Designing a minibinder against Campylobacter NADH dehydrogenase I subunit F

Our target comes from Campylobacter NADH dehydrogenase I subunit F: MKLHRYEPCKKALCILDMPSINHKELFKDLNTEENFYISCIKDKAFKAKFFKCEIASISFVLALLAKFACDDFSHFDEGFLSAESCVGEEEISEILAFLKEAEFIVFDENLKHHQDYENIKFFLSFLARKFDLKLTCSNQKEDELKPCEFKGLQDLQNYDGLVVFKALLDDGFLHCSRQFLTLCKLNDKDEICINFEGKSINTKIILDENLQGTIAFLNFKDEGFAFKKVSVKRL

We start from this minibinder: DRLNEIRREKIEKQFKRVIRRFEREIAGLGGEDREEYERLLERVQKLFEKFQETDDEEEIDELEEELEELRGQ

Here is the predicted structure of the unmutated complex.
Amino acid sequence: MKLHRYEPCKKALCILDMPSINHKELFKDLNTEENFYISCIKDKAFKAKFFKCEIASISFVLALLAKFACDDFSHFDEGFLSAESCVGEEEISEILAFLKEAEFIVFDENLKHHQDYENIKFFLSFLARKFDLKLTCSNQKEDELKPCEFKGLQDLQNYDGLVVFKALLDDGFLHCSRQFLTLCKLNDKDEICINFEGKSINTKIILDENLQGTIAFLNFKDEGFAFKKVSVKRL
Amino acid sequence: DRLNEIRREKIEKQFKRVIRRFEREIAGLGGEDREEYERLLERVQKLFEKFQETDDEEEIDELEEELEELRGQ
């Protein structure tokens, strides 16, 4: 499947996390009320219609779209896929209706680090062909998405607990909700250590009253998937 | 009404997902760690019962907030 640059003013289904922060140039072209986006984080600056899913559950959401788009996937367990992604049949129906009028699917480059990326590529290619859409990677490179076969969905990685999203912020502080502070038993502006994947980051935790839930934002160097299950402690 | 119905269905799925998570943790644990998750499971089940019995949007907002705290455990 060939990857294309996104064309401004074309209707798109966006699979992007915090595009206003992490994909600023592309975001300028996508930021209309006529677009849809699927993410586990609401981007308050993004005017597109939001469809919330669970962290890393996009492979299951795409499988649901494929199930209701084609009889070849009618055997997929809707109840299980819907329960794990927290995306319902009415939301899927609305996205499918939109795909009939859309011209693009735009997907996040970071998905290459998703545990089930091979099946994600398969479903993106399938949906693009089924609905005669162009497929764009958020890096805007005109490349080729290698052909792949569906290999059975992998279980979702566990992101229960405290999670940090790699966000391209102007500072190096951990920005979090009140709920996140309470769960960590920390105070605003505490000096902290964040631990994940055998790594440690020392920084300051900052309350952002506009954030909610268990996902905090941090600008840090990492080559992997943007969501990290973490532990946090006061220094 | 229709938007409220979709919202309630999503919150219901979120409750059930947390309940399933705690049930899985319990199945793989013993001793003190198991007892902690059994207490968490009982708490989220009681919140879910309250959620199923209420039509009050302010109470639903409070229950959703409590669910988010349990989710972080």

Every structure and every effect we discuss is predicted by computer, not measured.

Our first step makes the binder mutations R2->V and E69->W, and the design ranks far lower. R2, on helix 1, forms a salt bridge with target E90, while E69, on helix 3, just grazes target L183. The variant cannot be placed reliably on the target. Either the lost charge or the bulky tryptophan could be responsible, and the starting design remains the incumbent.

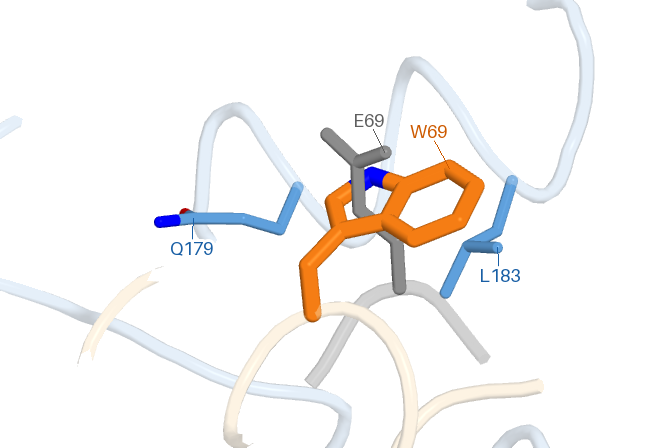
E69->W near target Q179 and L183, with the old side chain gray, the new one orange and target residues blue. Dashes in these pictures mark polar contacts in a single prediction; some don't hold up in repeat predictions, and the text doesn't count them.

Next come E5->R and I6->V on helix 1, and this design ranks higher. E5 has no steady partner, but arginine forms a salt bridge with target E90. I6 only brushes that glutamate, whereas the smaller valine rests against both target E90 and E91. A positive charge and a compact neighbor plausibly suit this acidic patch, though we cannot divide the credit. Both mutations carry forward into the new incumbent.

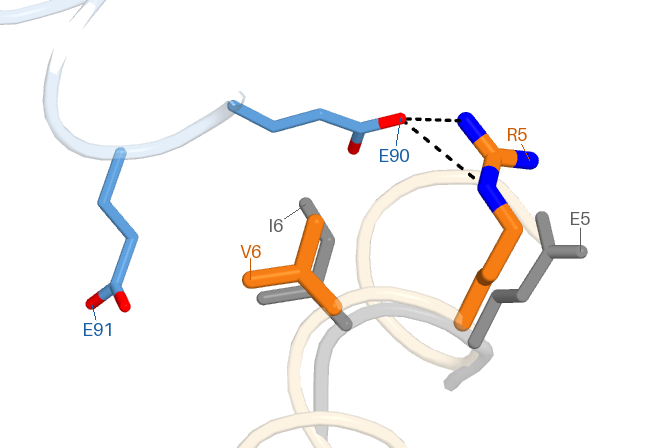
E5->R and I6->V beside target E90 and E91.

With K10->R and K13->G, the design ranks far lower. In the incumbent, K10 pairs with target E91 and hydrogen-bonds to the backbone of target K52 and C86. Binder K13 hydrogen-bonds to target S82 and lies against C86. The variant has no dependable placement. Arginine keeps the charge but may fit poorly, while glycine removes a side chain and may loosen the helix.

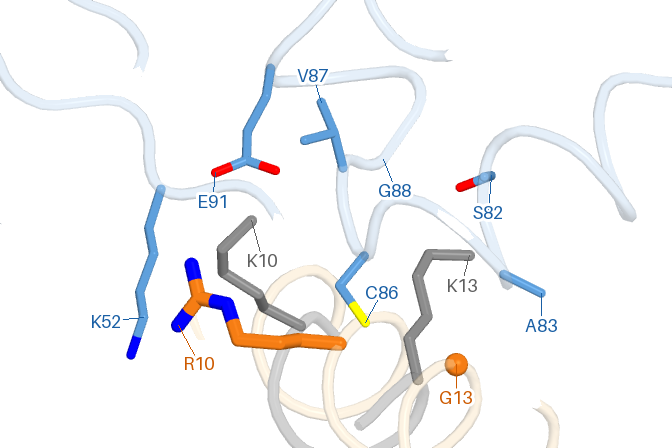
K10->R and K13->G among target K52, S82, C86 and E91.

On helix 3, E65->D with E68->F ranks far lower. Both glutamates skim target Q179, and E68 also approaches target G213 and T214. The variant's position is uncertain, and such light contacts do not explain the drop.

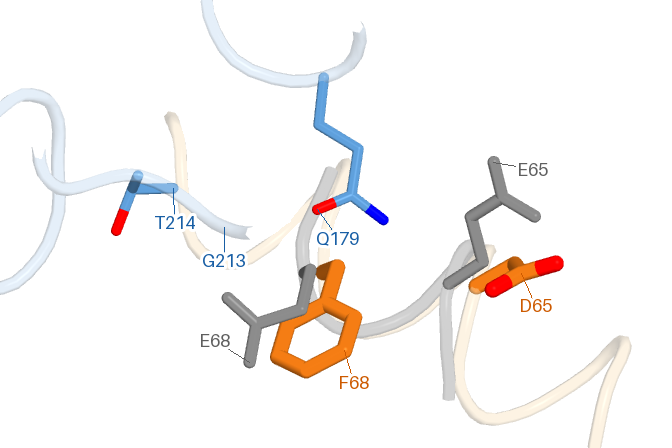
E65->D and E68->F near target Q179, G213 and T214.

Pairing E68->F with G72->L gives a design that ranks far lower, with no clear binding arrangement. Binder G72 sits at the edge of contact with target G161, L162, L183 and T214, so leucine may crowd that space. Phenylalanine, shared with the previous step, is also a suspect.

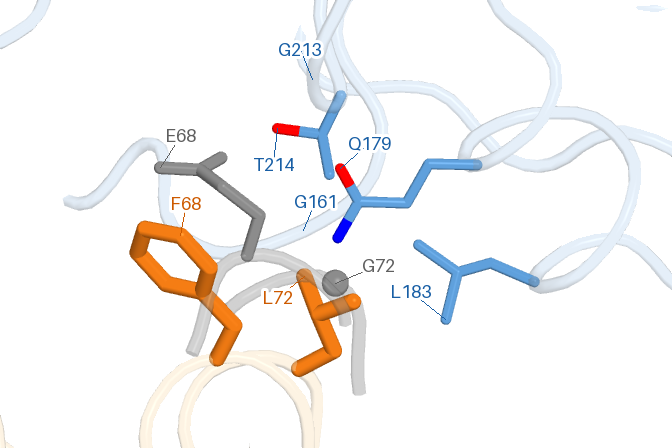
E68->F and G72->L with target G161, Q179, L183 and T214.

The step combining R2->Y and K13->G ranks far lower. In this incumbent, R2 only grazes target E90 and E94, whereas K13 engages target S82 and C86. We get no trustworthy new contacts, but a second drop involving K13->G points tentatively to the lost lysine.

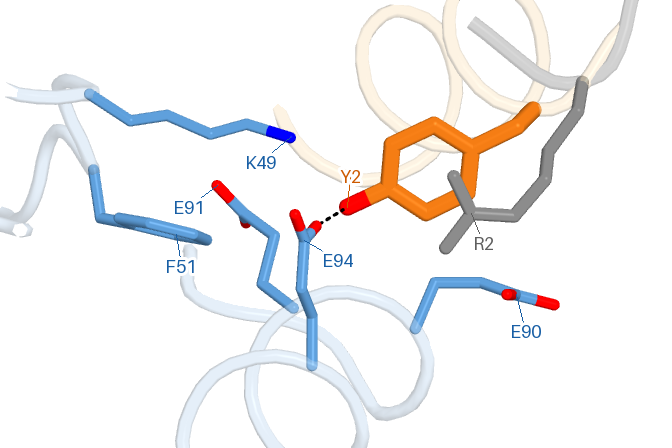
R2->Y near target E90, E91 and E94.

Now take K13->Q and R71->K: the result ranks far lower. Binder R71, on helix 3, makes a salt bridge with target E54 and a backbone-to-backbone hydrogen bond with target G161. The mutations look mild, yet the complex becomes uncertain. Glutamine lacks lysine's charge, and lysine lacks arginine's reach and broad tip, so either could matter.

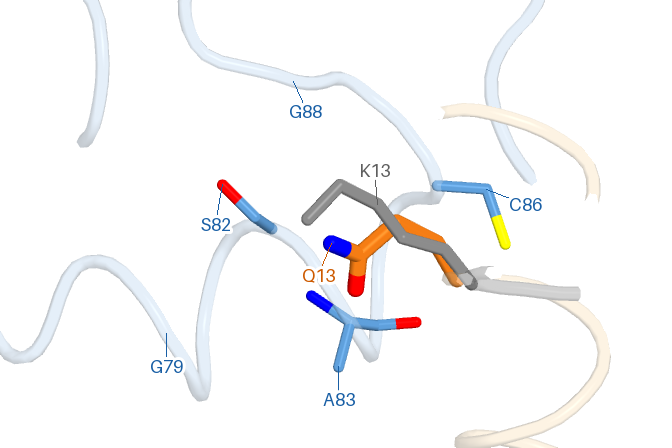
K13->Q beside target S82, A83 and C86.

R2->H together with G72->L ranks far lower, leaving the binder without a convincing placement. Neither original residue makes more than glancing contact. Crowding by leucine near target G161 and L162 is again possible, but histidine also gives up most of the positive charge near target E90.

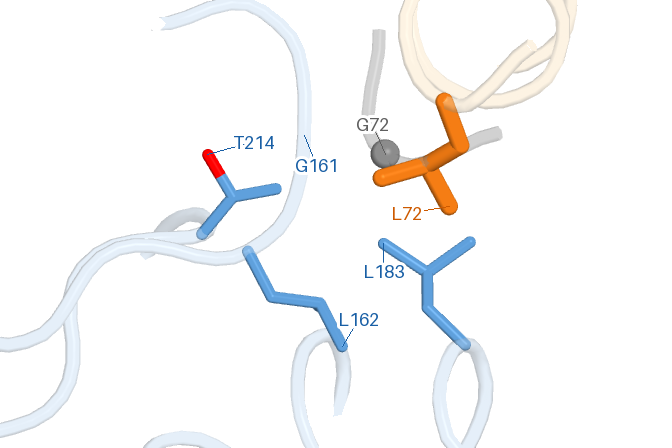
G72->L among target G161, L162, L183 and T214.

When we make R5->Q and K10->L, the design ranks far lower. We cannot trust its modelled position, but neither new side chain can form the old salt bridges to target E90 and E91. Nor can leucine replace lysine's hydrogen bonds to the target backbone, which probably adds to the cost.

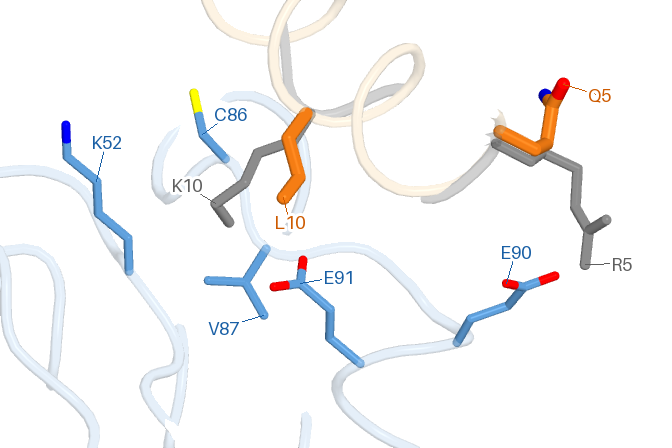
R5->Q and K10->L, overlaid on the earlier design's pose, near target K52, C86, E90 and E91.

A variant carrying E69->D and R71->Y ranks far lower and has no well-defined position. Binder E69 hardly meets target L183, so the likelier cause is tyrosine's inability to keep the salt bridge to target E54.

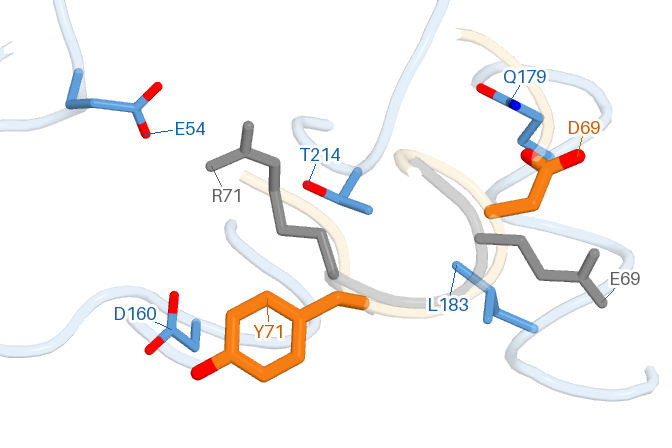
E69->D and R71->Y, overlaid on the earlier design's pose, near target E54, D160 and L183.

We turn to K10->E and G72->S, which together rank far lower. Glutamate puts a negative charge where lysine pairs with target E91 and donates hydrogen bonds to the target backbone. Repulsion is a reasonable guess, although we have no reliable complex and cannot exclude an effect of serine.

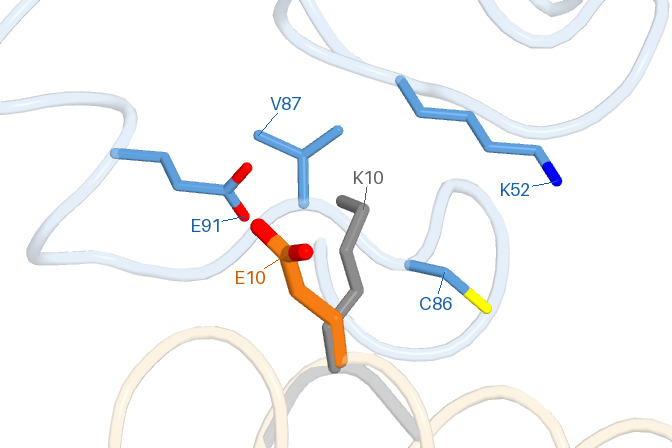
K10->E, overlaid on the earlier design's pose, beside target K52, C86 and E91.

Combining K13->E with R71->K, we get a design that ranks far lower. This reverses the charge beside target S82 and C86 and shortens the partner of target E54. The new contacts are uncertain, and because the same two positions change together again, their effects stay entangled.

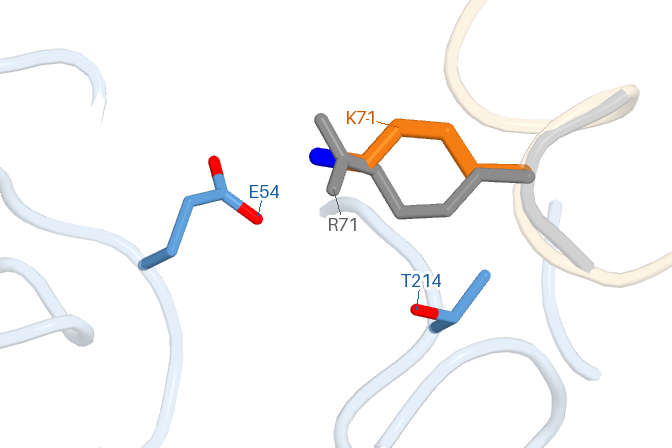
R71->K near target E54 and T214.

The neighboring mutations R71->H and G72->W rank far lower as a pair, with no credible placement. Histidine is short and mostly neutral, so it is probably a poor partner for target E54. Tryptophan may also overfill the space glycine leaves near target G161 and L183.

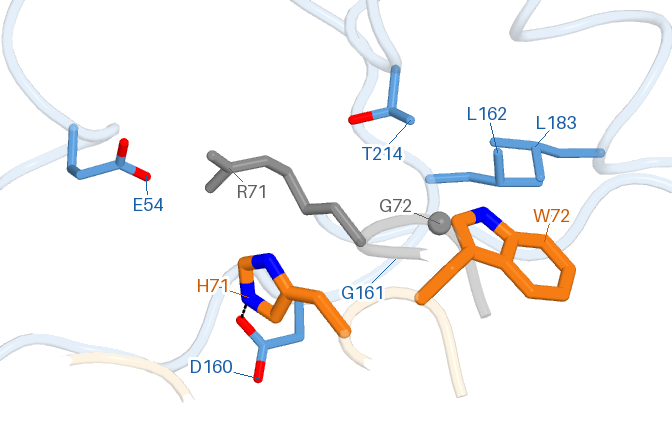
R71->H and G72->W with target E54, D160, G161 and L183.

After R5->Q and R21->Y, the design ranks far lower. Binder R21, on helix 1, lies against target D160 and forms a salt bridge with it, just as R5 pairs with target E90. The variant's position is unresolved, plausibly because two widely spaced charge pairs disappear at once.

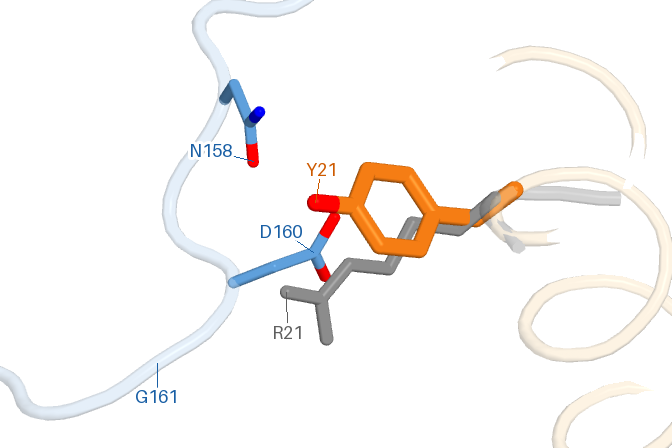
R21->Y, overlaid on the earlier design's pose, near target N158, D160 and G161.

With R2->Y and E65->Y, the design ranks far higher. Where R2 only brushes the target, Y2 lies against target E90 and hydrogen-bonds to E94. Where E65 skims target Q179, Y65 packs against it and makes a hydrogen bond involving the backbone. The unchanged binder E68 now also meets Q179 and hydrogen-bonds to the backbone and side chain of target T214. In exchange, binder K10 stops packing against target K52, and binder R17 loses a hydrogen bond to the backbone of target E84.

Tyrosine's broad ring and polar tip may suit these polar patches, though neither mutation is tested alone. Both carry forward. Since R2->Y is tolerated here, its earlier drop alongside K13->G more likely comes from the glycine.

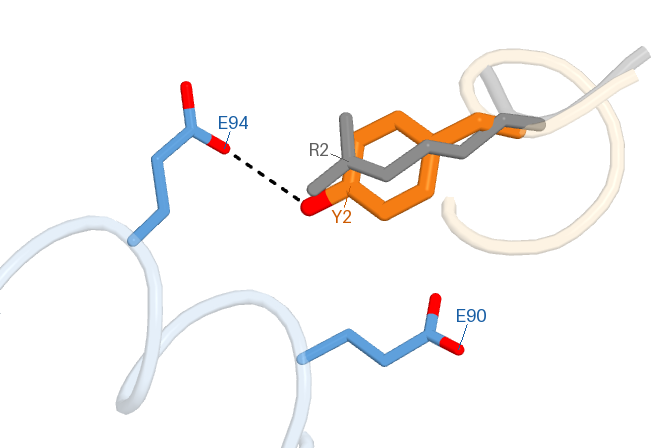
R2->Y beside target E90 and E94.

Our best design therefore carries R2->Y, E5->R, I6->V and E65->Y, and it ranks far higher than the start, with a confidently predicted interface: DYLNRVRREKIEKQFKRVIRRFEREIAGLGGEDREEYERLLERVQKLFEKFQETDDEEEIDELEYELEELRGQ

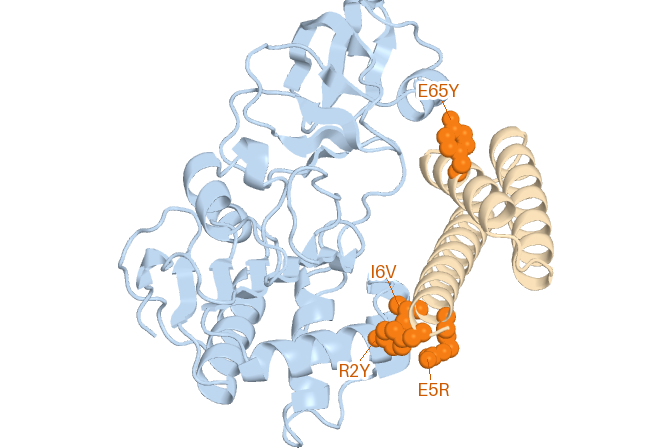
The final complex, with the target pale blue, the binder pale orange and side chains that differ from the start as orange spheres.

So what does this target want? The predictions favor positive side chains facing its acidic residues: binder R5 with target E90, K10 with E91, R20 with E84, R21 with D160, and both R17 and R71 with E54 and D160. Binder K13 adds a hydrogen bond to target S82 and joins Q14 against target C86. Around these, the predictions favor a compact valine at binder position 6 and tyrosines at 2 and 65, with binder E68 hydrogen-bonding to target T214.

They disfavor replacing binder K10, K13 or R71, even with similar residues, as well as swapping R5 for glutamine, putting an aromatic ring at 21 or 68, or enlarging G72. Each warning rests on paired mutations, so the individual costs remain inferred. The predicted gains come from keeping the charged core and building up positions that make little contact.